Q: The target is an HPt domain-containing protein from a Planctomycetota bacterium, and the binder is a nanobody. The target sequence, possibly one domain of a longer protein, is:
Target: MRAPAYRTLQGHIMRELIHPQTLQQLIDAVGIESTHEIADALKQTLIDFRDALPNMNAEEMGKRAHALKGSTSYLGTEALQQRAIAADTAHKDGDEALMREQLQALAALVDPSLAALDQALKDNSPP
The nanobody at the outset is:
Starting design: DVQLQASGGGSVQAGGSLRLSCVASQNIDNFLRMGWYRQVPGSQRERVALIGSFSTRYAGSVEGRFTISRDNAKNSIYLQMNNLKPEDSAVYYCRALGPRIYWGQGTQVTVSS

A model of the two together, with the target as the first chain:
């Protein structure tokens, strides 16, 4: 029997969007100002990806899945990274339909992930 | 341990062209953004051109004359600089934005009247 994921995992869903330790590690390494610059670059990348996705062919989707796997790894955007990893794997397996499904799911997570990232960055703002 | 190696600087007369290259020690798909910056002695480093996965941006003073491009197979970005002016003389630096901020060594561009 599968547990109802959405009701019982609301707090878990929030943790899945942003992994706070990963974000803190970046802040510790480069400082909060540089972290904001990196976050702004990721936000623009994700928005541009979502807007371009309806017109991508399968070859471009594969290139983007691989790139997103790397670029979602260091700001703690864990739900986005999970989708990017799954899409990259599907591409390598030659499963175009699964790759497309995972990238569409990733695109749907962009707005909530960016909102969670903004909140996490506010929680780590200097006094 | 990311290394960025910039090259292609030199001396040219005004109106001339140069092409700068920056080779990264890893796959540049892993960076969110790369770009070129320049600095003259006594001034702050200024942004010249940026390149991301989907877009490019230019400083107003170079737009229309400079073109940034990337070649993922060679882990490189380039700056084609056309119609060079004496005010373009500077040390040019390659920069990458990823899990850290990475800078390359500078390459000197000198444009004489």
């Amino acid at each position: 029997m599968r547990a109802p994921a959405y009701r019982t995992l609301q707090g878990h869903i929030m943790r899945e969007l942003i992994h706070p330790q990963t974000l803190q590690q970046l802040i510790d390494a480069v400082g909060i100002e540089s972290t904001h610059e990196i976050a702004d670059a990721l936000k623009q990348t994700l928005i541009d990806f979502r807007d371009a996705l309806p017109n991508m062919n399968a070859e471009e989707m594969g290139k983007r899945a691989h790139a997103l796997k790397g670029s979602t790894s260091y700001l703690g955007t864990e739900a986005l990274q999970q989708r990017a990893i799954a899409a990259d794997t599907a591409h390598k397996d030659g499963d175009e339909a699964l790759m497309r499904e995972q990238l569409q799911a990733l695109a749907a997570l962009v707005d909530p992930s960016l909102a969670a990232l903004d909140q996490a960055l506010k929680d780590n703002s200097p006094p | 341990d990311v290394q960025l190696q910039a090259s292609g600087g030199g001396s040219v007369q005004a109106g001339g062209s140069l092409r700068l290259s920056c080779v990264a020690s890893q796959n540049i798909d892993n960076f969110l953004r790369m770009g070129w910056y320049r600095q003259v002695p006594g001034s702050q480093r200024e942004r010249v051109a940026l390149i991301g996965s989907f877009s490019t941006r230019y400083a107003g003073s170079v737009e229309g004359r400079f073109t940034i491009s990337r070649d993922n197979a060679k882990n490189s970005i380039y700056l084609q600089m056309n119609n060079l002016k004496p005010e373009d003389s500077a040390v040019y630096y390659c920069r990458a934005l990823g899990p850290r901020i990475y800078w390359g060594q500078g390459t000197q561009v000198t444009v004489s009247s």
How does this starting design sit on the target?

A: Residues are numbered sequentially along each chain, so the nanobody numbers don't follow an antibody scheme. The modelled site is mostly helical, with a nearby loop that includes target residues S73, Y74 and L75. All three CDRs take part. In CDR1, binder L32 packs against target A41, L42, S71 and Y74, while R33 rests on A41. In CDR2, binder F54 sits among D48, F49, A52, M56 and R64 of the target. In CDR3, binder R95 forms a salt bridge with target E37, L97 leans on E37 and I38, and P99 meets Y74.

Q: How far can these statements be trusted?

A: Structures and outcomes alike are computed estimates of how good the interface looks, and no experiment backs them. Each design is compared with the parent sequence, meaning the best so far, and its mutations are carried forward only if it scores above that parent.

Q: Take R33Y first, in CDR1. What does it do?

A: It scores far below the parent sequence, which stays as it was. R33 packs on target A41 in the starting design, but Y33 has no placement the model is sure of. A stiff, bulky ring may suit this spot beside a small alanine less well than a flexible arginine chain.

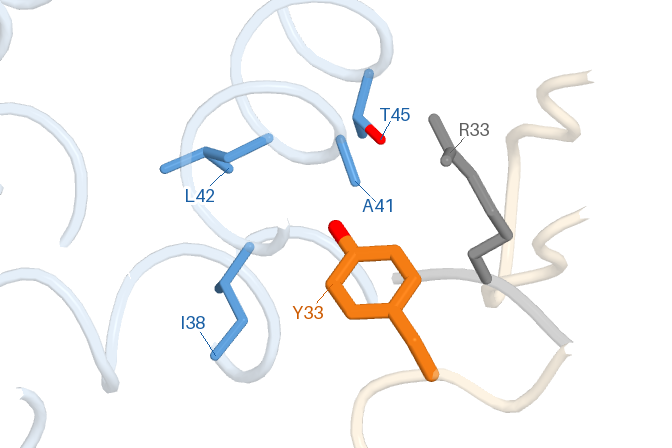
Close-up of R33Y, with the old side chain in gray, the new one in orange and target residues I38, A41, L42 and T45 in blue. These views use one predicted model apiece and draw its polar contacts as dashes; the text counts only contacts that most of the models share.

Q: And P99L, in CDR3?

A: This mutation is strongly disfavored by the calculation, so P99 stays. The proline packs on target Y74, whereas L99 isn't positioned with any confidence. Leucine is also greasy, so loss of nonpolar character is an unlikely cause. A likelier one is that proline restrains the backbone, and the loop may hold its shape less well without it.

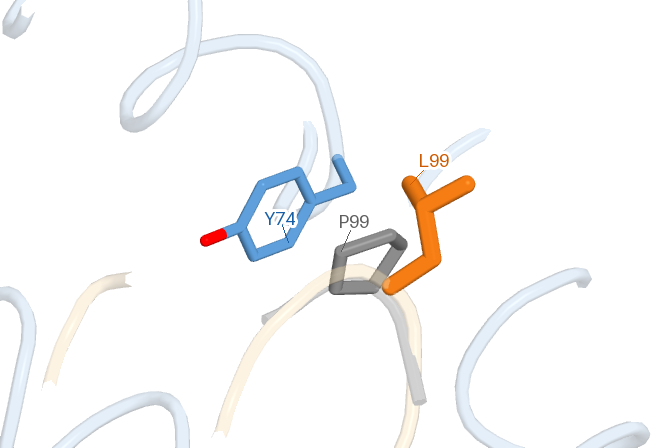
Close-up of P99L, with the variant laid onto the earlier design's pose and target residue Y74 shown.

Q: What happens when S53R in CDR2 and G98S in CDR3 are made together?

A: The pair comes out behind in the prediction, and neither mutation is kept. In the parent sequence, S53 only grazes target R64, and G98 lightly meets I38 and Y74. Neither replacement is reliably placed. Arginine at 53 would bring positive charge towards the positive R64, which may be unhelpful, but the design can't show which mutation does the harm.

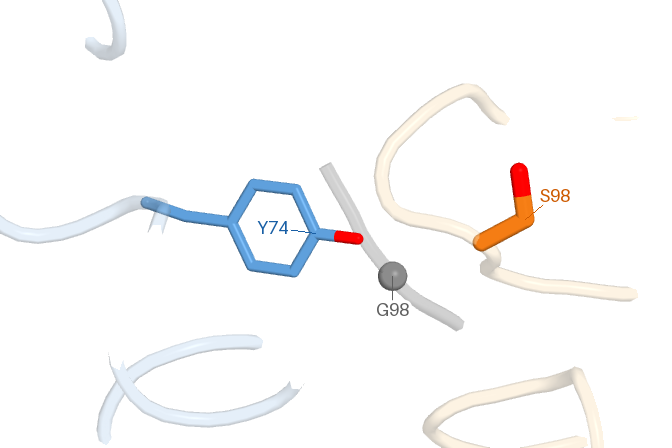
Close-up of G98S, with target residue Y74 shown.

Q: Now S53P in CDR2 with R100A in CDR3?

A: Computed binding goes up, and both mutations enter the parent sequence. P53 now packs on target R64, where S53 made only slight contact. At 100, the long arginine had light contacts with L26, A29 and V30 of the target, and the alanine keeps just a faint one with V30. Proline's nonpolar surface may rest well on the arginine's carbon chain, but the gain belongs to the pair and can't be divided.

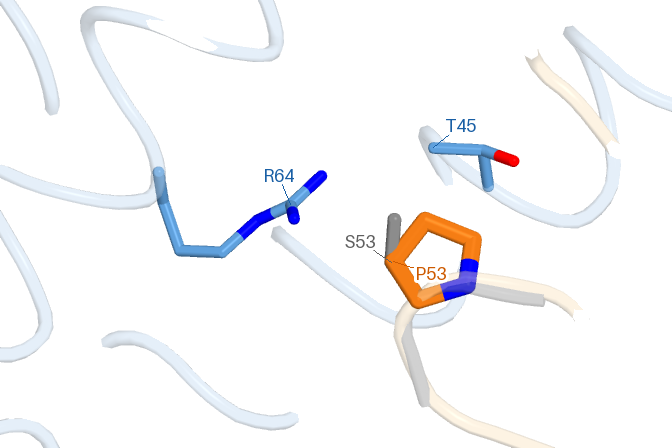
Close-up of S53P, with target residues T45 and R64 shown.

Q: What does G52N do, next door in CDR2?

A: The new design scores above its parent, and N52 is carried forward. G52 had no steady contact with the target, while N52 hydrogen-bonds to D48. Other binder residues gain too: the L32 backbone hydrogen-bonds to T45, R33 forms a salt bridge with E37, and R57 forms one with D48. Since this mutation stands alone, the improvement is its own, and a polar side chain facing an acidic residue is a plausible reason.

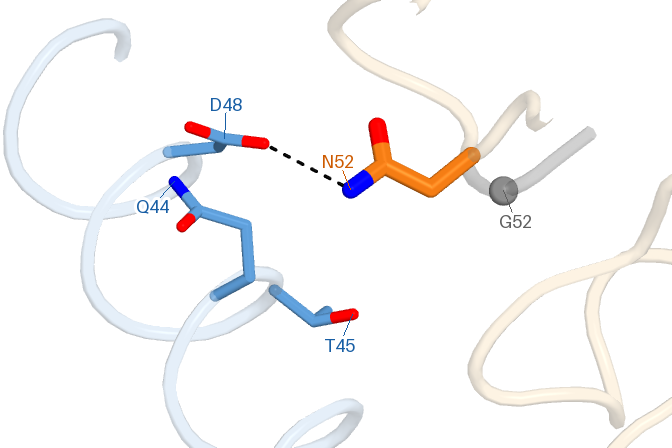
Close-up of G52N, with target residues Q44, T45 and D48 shown.

Q: On that parent sequence, what about R33Y together with P53S?

A: Computed binding goes down by a wide margin, and both mutations are dropped. R33 was pairing with target E37 and packing on A41, and P53 was packing on R64. The model places neither replacement confidently. R33Y also did badly alone in the starting design, so the tyrosine may well contribute, but the share due to P53S remains unknown.

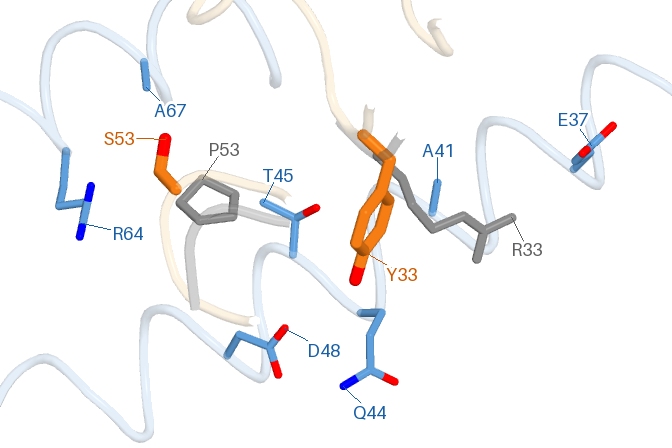
Close-up of R33Y and P53S, with target residues including E37, A41 and R64 shown.

Q: And R33V with S55H, again one mutation in CDR1 and one in CDR2?

A: This design falls far behind in the prediction, leaving the parent sequence unchanged. The parent's R33 contacts E37 and A41, and its S55 hydrogen-bonds to target D48. Confidence is lacking for both V33 and H55. Histidine is much larger than serine and may crowd its surroundings, though the two mutations can't be told apart here.

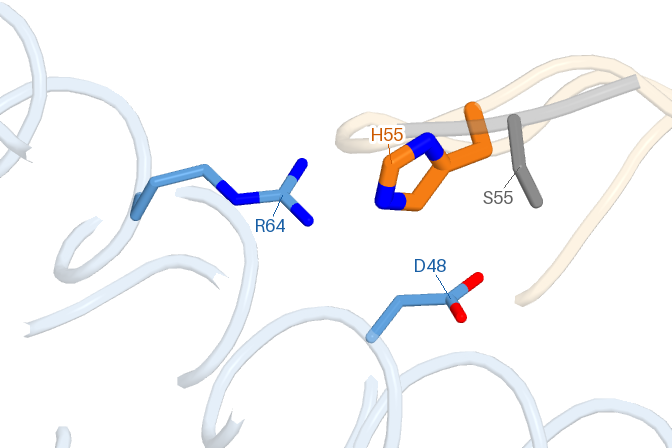
Close-up of S55H, with target residues D48 and R64 shown.

Q: What if R33 becomes asparagine instead, as R33N?

A: R33N is favored by the calculation, and N33 joins the parent sequence. The contacts alone don't explain it: the salt bridge from R33 to target E37 disappears, N33 only brushes A41, and binder L97 no longer packs on I38. One possible reason the loss is tolerated is that binder R95 still pairs with E37, so the acidic residue keeps a positive partner.

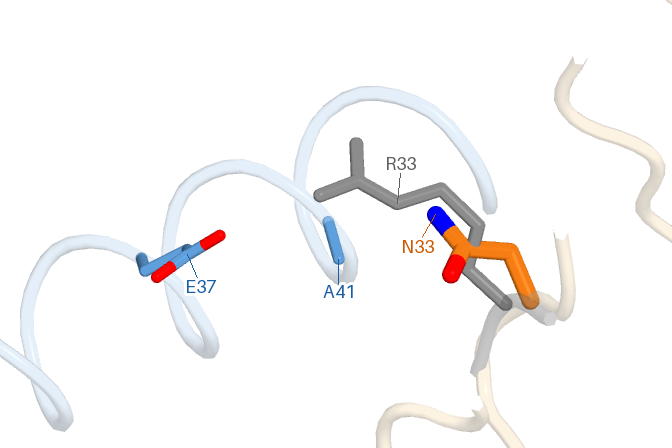
Close-up of R33N, with target residues E37 and A41 shown.

Q: Staying in CDR1, what do N30Y and L32I do together?

A: They come out ahead in the prediction, and both are carried forward. N30 had no steady contact, whereas Y30 packs on target G70 and Y74 and hydrogen-bonds to Y74 through its backbone. I32 keeps the packing L32 had on I38, A41, L42, S71 and Y74, but its backbone hydrogen bond moves from T45 to Y74.

CDR2 shifts as well. N52 adds a hydrogen bond to and packing on T45, and P53 trades its packing on R64 for a backbone hydrogen bond to that residue. Against this, D29 loses a salt bridge with R64, and S55 loses its hydrogen bond to D48. The added aromatic surface beside Y74 may help, but nothing here separates Y30 from I32.

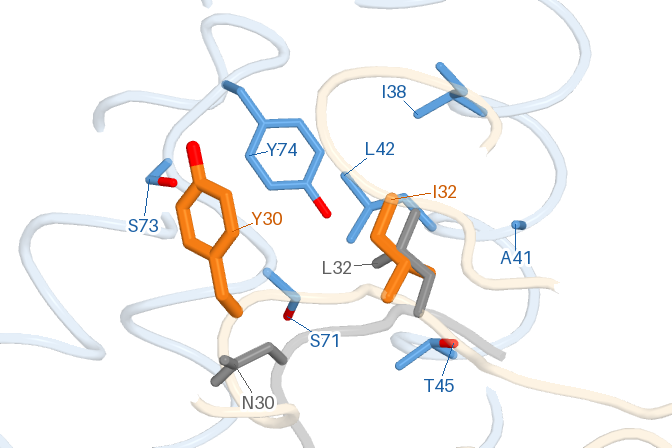
Close-up of N30Y and L32I, with target residues including I38, A41, L42 and Y74 shown.

Q: How does G98A, in CDR3, compare with this new parent sequence?

A: It scores far below, so the glycine stays. G98 lightly touched target I38 and Y74, and A98 keeps only the touch on Y74. Elsewhere, D29 loses its packing on A67, Y30 its packing on Y74, and I32 its packing on L42. A new hydrogen bond from S55 to D48 and packing of L97 on I38 don't make up for this in the prediction. Even one extra methyl group may be too much where the loop runs close to the target.

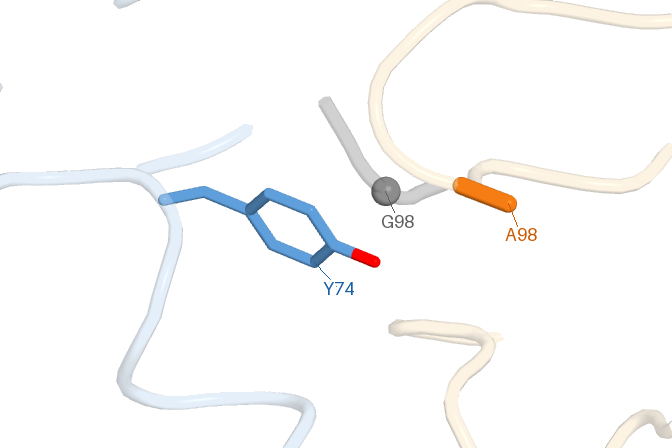
Close-up of G98A, with target residue Y74 shown.

Q: And N52V, in CDR2?

A: The calculation disfavors it heavily, and N52 remains. In the parent sequence, N52 hydrogen-bonds to target T45 and D48 and packs on T45. V52 has no trustworthy placement. Valine's side chain can't form hydrogen bonds, so it is a poor match for these polar neighbors, which agrees with the gain seen when asparagine first arrived.

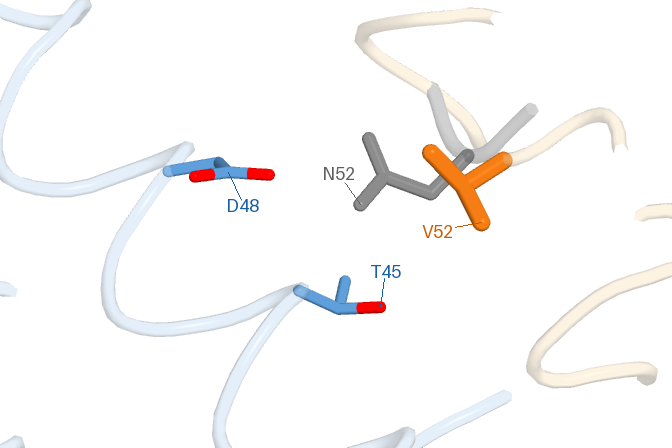
Close-up of N52V, with target residues T45 and D48 shown.

Q: What becomes of the design with R95P, in CDR3?

A: Computed binding drops sharply, and the parent sequence keeps R95. The arginine's salt bridge with target E37 is gone, P95 has no steady contact, and the whole nanobody is modelled in a different pose. Proline carries no charge to offer E37, which may remove an important anchor, although its effect on the loop's backbone could matter too.

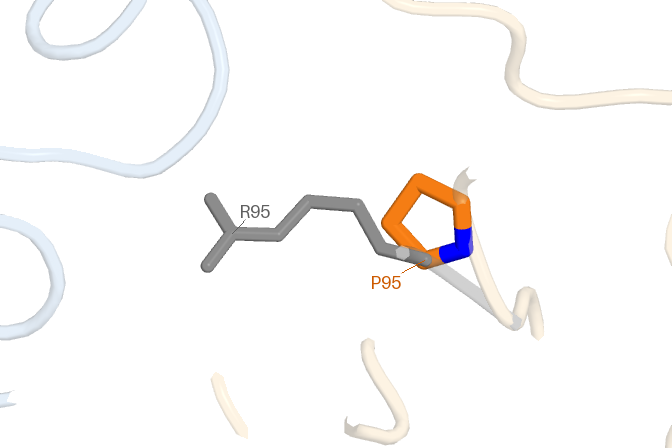
Close-up of R95P, with the old binder laid onto the new pose and no target residue close enough to be drawn.

Q: What about P53Y and F54K, side by side in CDR2?

A: That design ends up far below the parent sequence, and neither mutation is kept. Y53 packs on target R64 and A67, but the backbone hydrogen bond that P53 made to R64 is lost. F54 had packed among T45, D48, F49, M56, R64 and L68, and K54 has no steady contact at all.

The damage spreads to D48, which loses a hydrogen bond from N52, packing from S55 and a salt bridge from R57. L97 gains packing on E37 and I38. A charged lysine is a poor stand-in for an aromatic ring beside F49, M56 and L68, though the mutations were made together and P53Y may share the blame.

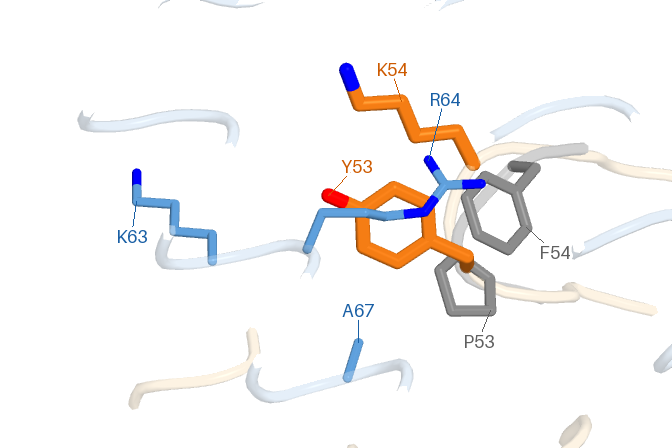
Close-up of P53Y and F54K, with the old binder laid onto the new pose and target residues K63, R64 and A67 shown.

Q: Back at 98 in CDR3, what does G98E do?

A: It is far behind in the prediction, and G98 stays once more. The glycine's light contacts with target I38 and Y74 give way to a glutamate the model can't place with confidence. A long, charged side chain probably has no comfortable place here, in keeping with the result for the much smaller alanine.

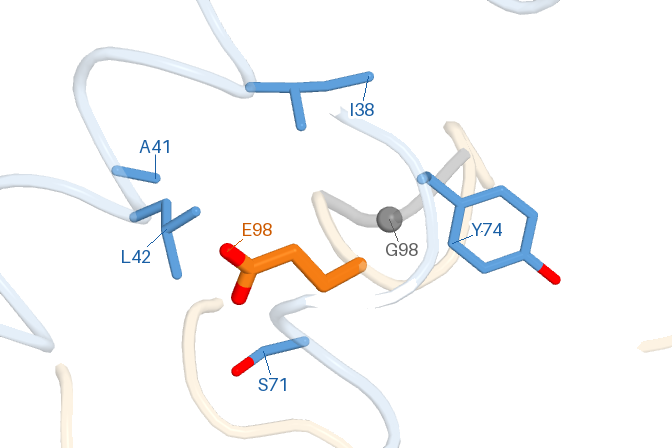
Close-up of G98E, with target residues including I38, A41 and Y74 shown.

Q: And P53Q on its own, in CDR2?

A: P53Q scores below the parent sequence, so the proline is retained. Q53 packs on target R64 and still packs on A67, but the backbone hydrogen bond to R64 is missing. S55 gains a hydrogen bond to D48, while D29 loses its packing on A67, and I32 loses both its packing on I38 and its backbone bond to Y74. Glutamine is more flexible than proline, which may hold this stretch less firmly.

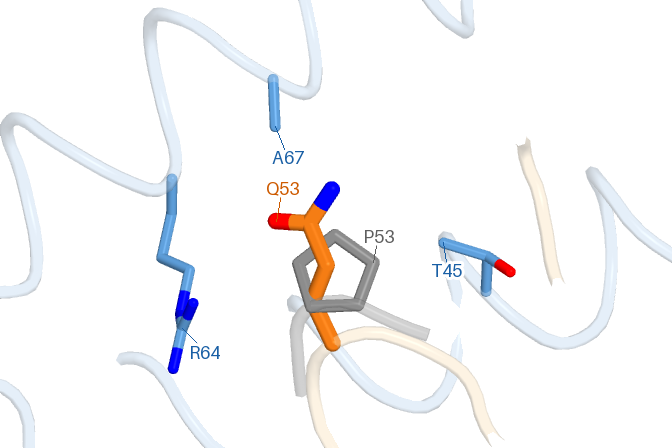
Close-up of P53Q, with target residues T45, R64 and A67 shown.

Q: How does F54L fare, also in CDR2?

A: Predicted binding falls a long way, and F54 stays. L54 still packs on target D48, F49 and R64 but gives up T45, M56 and L68. Around it, N52 loses its packing on T45 and its hydrogen bond to D48, and S55 loses its packing on D48. Leucine is nonpolar too, so the likely shortfall is its smaller size and missing aromatic ring.

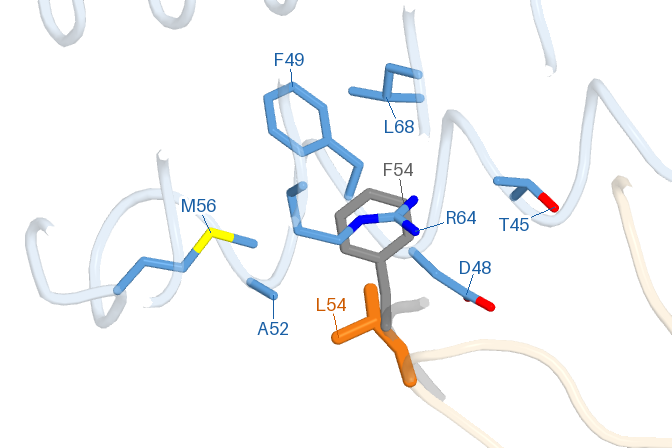
Close-up of F54L, with target residues including D48, F49, M56 and L68 shown.

Q: Then F54M, with a longer side chain?

A: The calculation puts it far below the parent sequence as well, so nothing changes. M54 packs only on target M56 and R64. N52 again loses its packing on T45 and its hydrogen bond to D48, and P53 now packs on R64 instead of A67. L97 gains packing on I38. Methionine offers length without a broad, flat ring, and that may be why it can't replace phenylalanine.

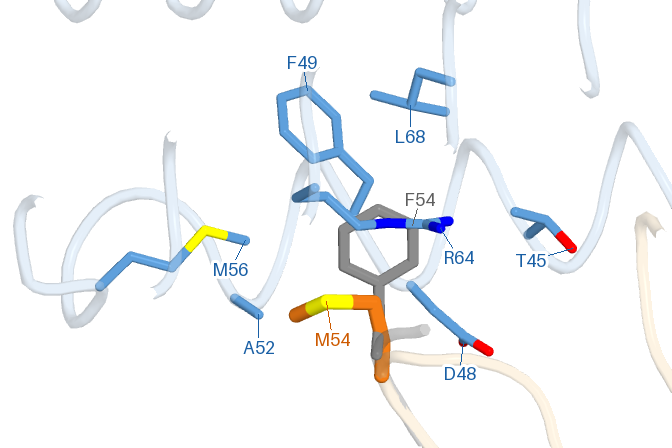
Close-up of F54M, with target residues including T45, F49, M56 and L68 shown.

Q: What if F54L is combined with I32L in CDR1?

A: The combination also lands far below, and the parent sequence holds. L32 packs on the same target residues as I32, with its backbone hydrogen bond back on T45 instead of Y74. L54 packs on D48, F49, A52 and M56, without T45, R64 or L68. N52 loses its contacts with T45, and P53 swaps its backbone bond to R64 for packing on it, while S55 gains a hydrogen bond to D48 and L97 packs on E37. Since F54L alone is already costly, it may account for much of the drop, and the effect of I32L stays unresolved.

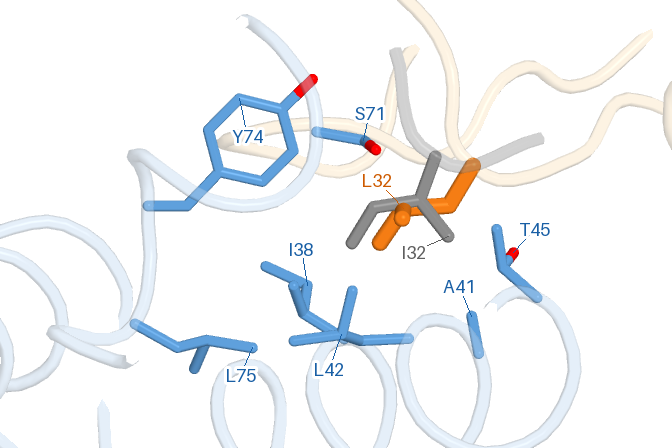
Close-up of I32L, with target residues including I38, A41, L42 and Y74 shown.

Q: And A100E, in CDR3?

A: A100E comes out behind its parent, so A100 is kept. The alanine barely met target V30 and I38. E100 packs more firmly on V30, and P53 gains packing on R64, yet the prediction still worsens. More contact isn't automatically better, and a charged group against a nonpolar valine may be a poor exchange.

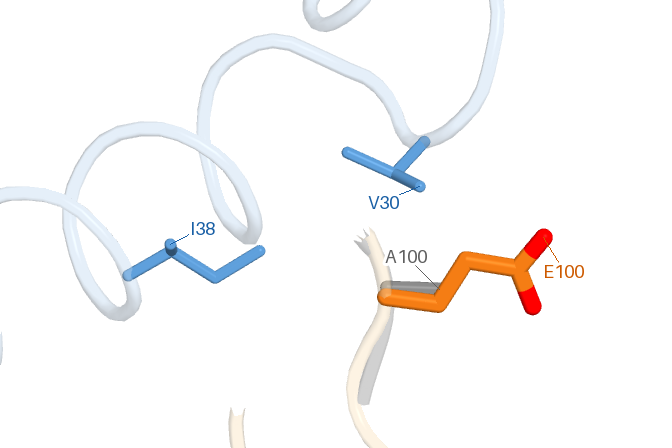
Close-up of A100E, with target residues V30 and I38 shown.

Q: Which design is the best overall, and how does it hold the target?

A: It is the parent sequence reached with N30Y and L32I, which also carries R33N, G52N, S53P and R100A. It scores far above the starting design, and its interface is modelled with confidence.
Final design: DVQLQASGGGSVQAGGSLRLSCVASQNIDYFINMGWYRQVPGSQRERVALINPFSTRYAGSVEGRFTISRDNAKNSIYLQMNNLKPEDSAVYYCRALGPAIYWGQGTQVTVSS
In CDR1, binder D29 packs on target H66 and A67, Y30 on G70 and Y74, and I32 on I38, A41, L42, S71 and Y74. In CDR2, N52 bonds to T45 and D48, F54 fills its pocket, and R57 pairs with D48. In CDR3, R95 pairs with E37, P99 packs on Y74, and I101 packs on S34, E37 and I38.

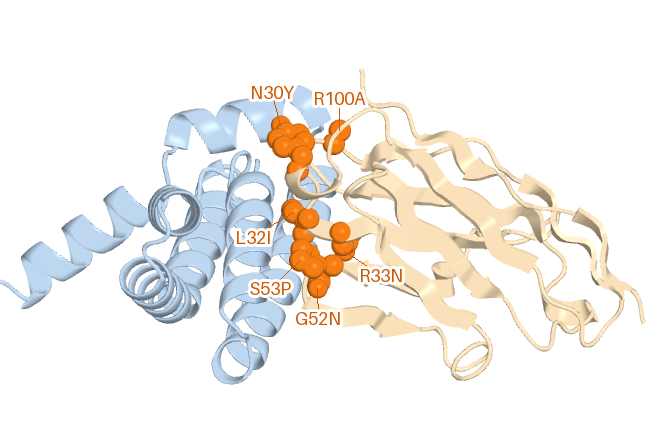
The whole final complex, with the target in pale blue, the binder in pale orange and the side chains that differ from the start as orange spheres.

Q: So what does this target want from a binder?

A: The predictions most clearly favor an aromatic ring at 54, among target T45, D48, F49, M56, R64 and L68. Leucine and methionine each fail to replace it, and lysine fares badly alongside P53Y. Next to it, position 52 calls for a polar side chain that can reach T45 and D48: asparagine improves on glycine, and valine undoes the benefit.

In CDR3, the predictions favor keeping R95 opposite the acidic E37, though proline is the only replacement tried. They also favor P99 against Y74, and a bare glycine at 98. Alanine and glutamate are both costly there, and serine sits in a losing pair.

Position 33 favors a small polar asparagine. Tyrosine is best avoided, and valine looks poor, though it was tried only with S55H. At 53, proline is preferred to glutamine, but its arrival coincided with R100A, so its own gain is uncertain. At 100, small alanine is preferred to glutamate.

Tyrosine at 30 and isoleucine at 32 suit the surface around Y74 as a pair, with their separate worth unknown. Overall, the predictions favor a ring in the pocket, polar or charged partners for D48 and E37, and no added bulk at 98.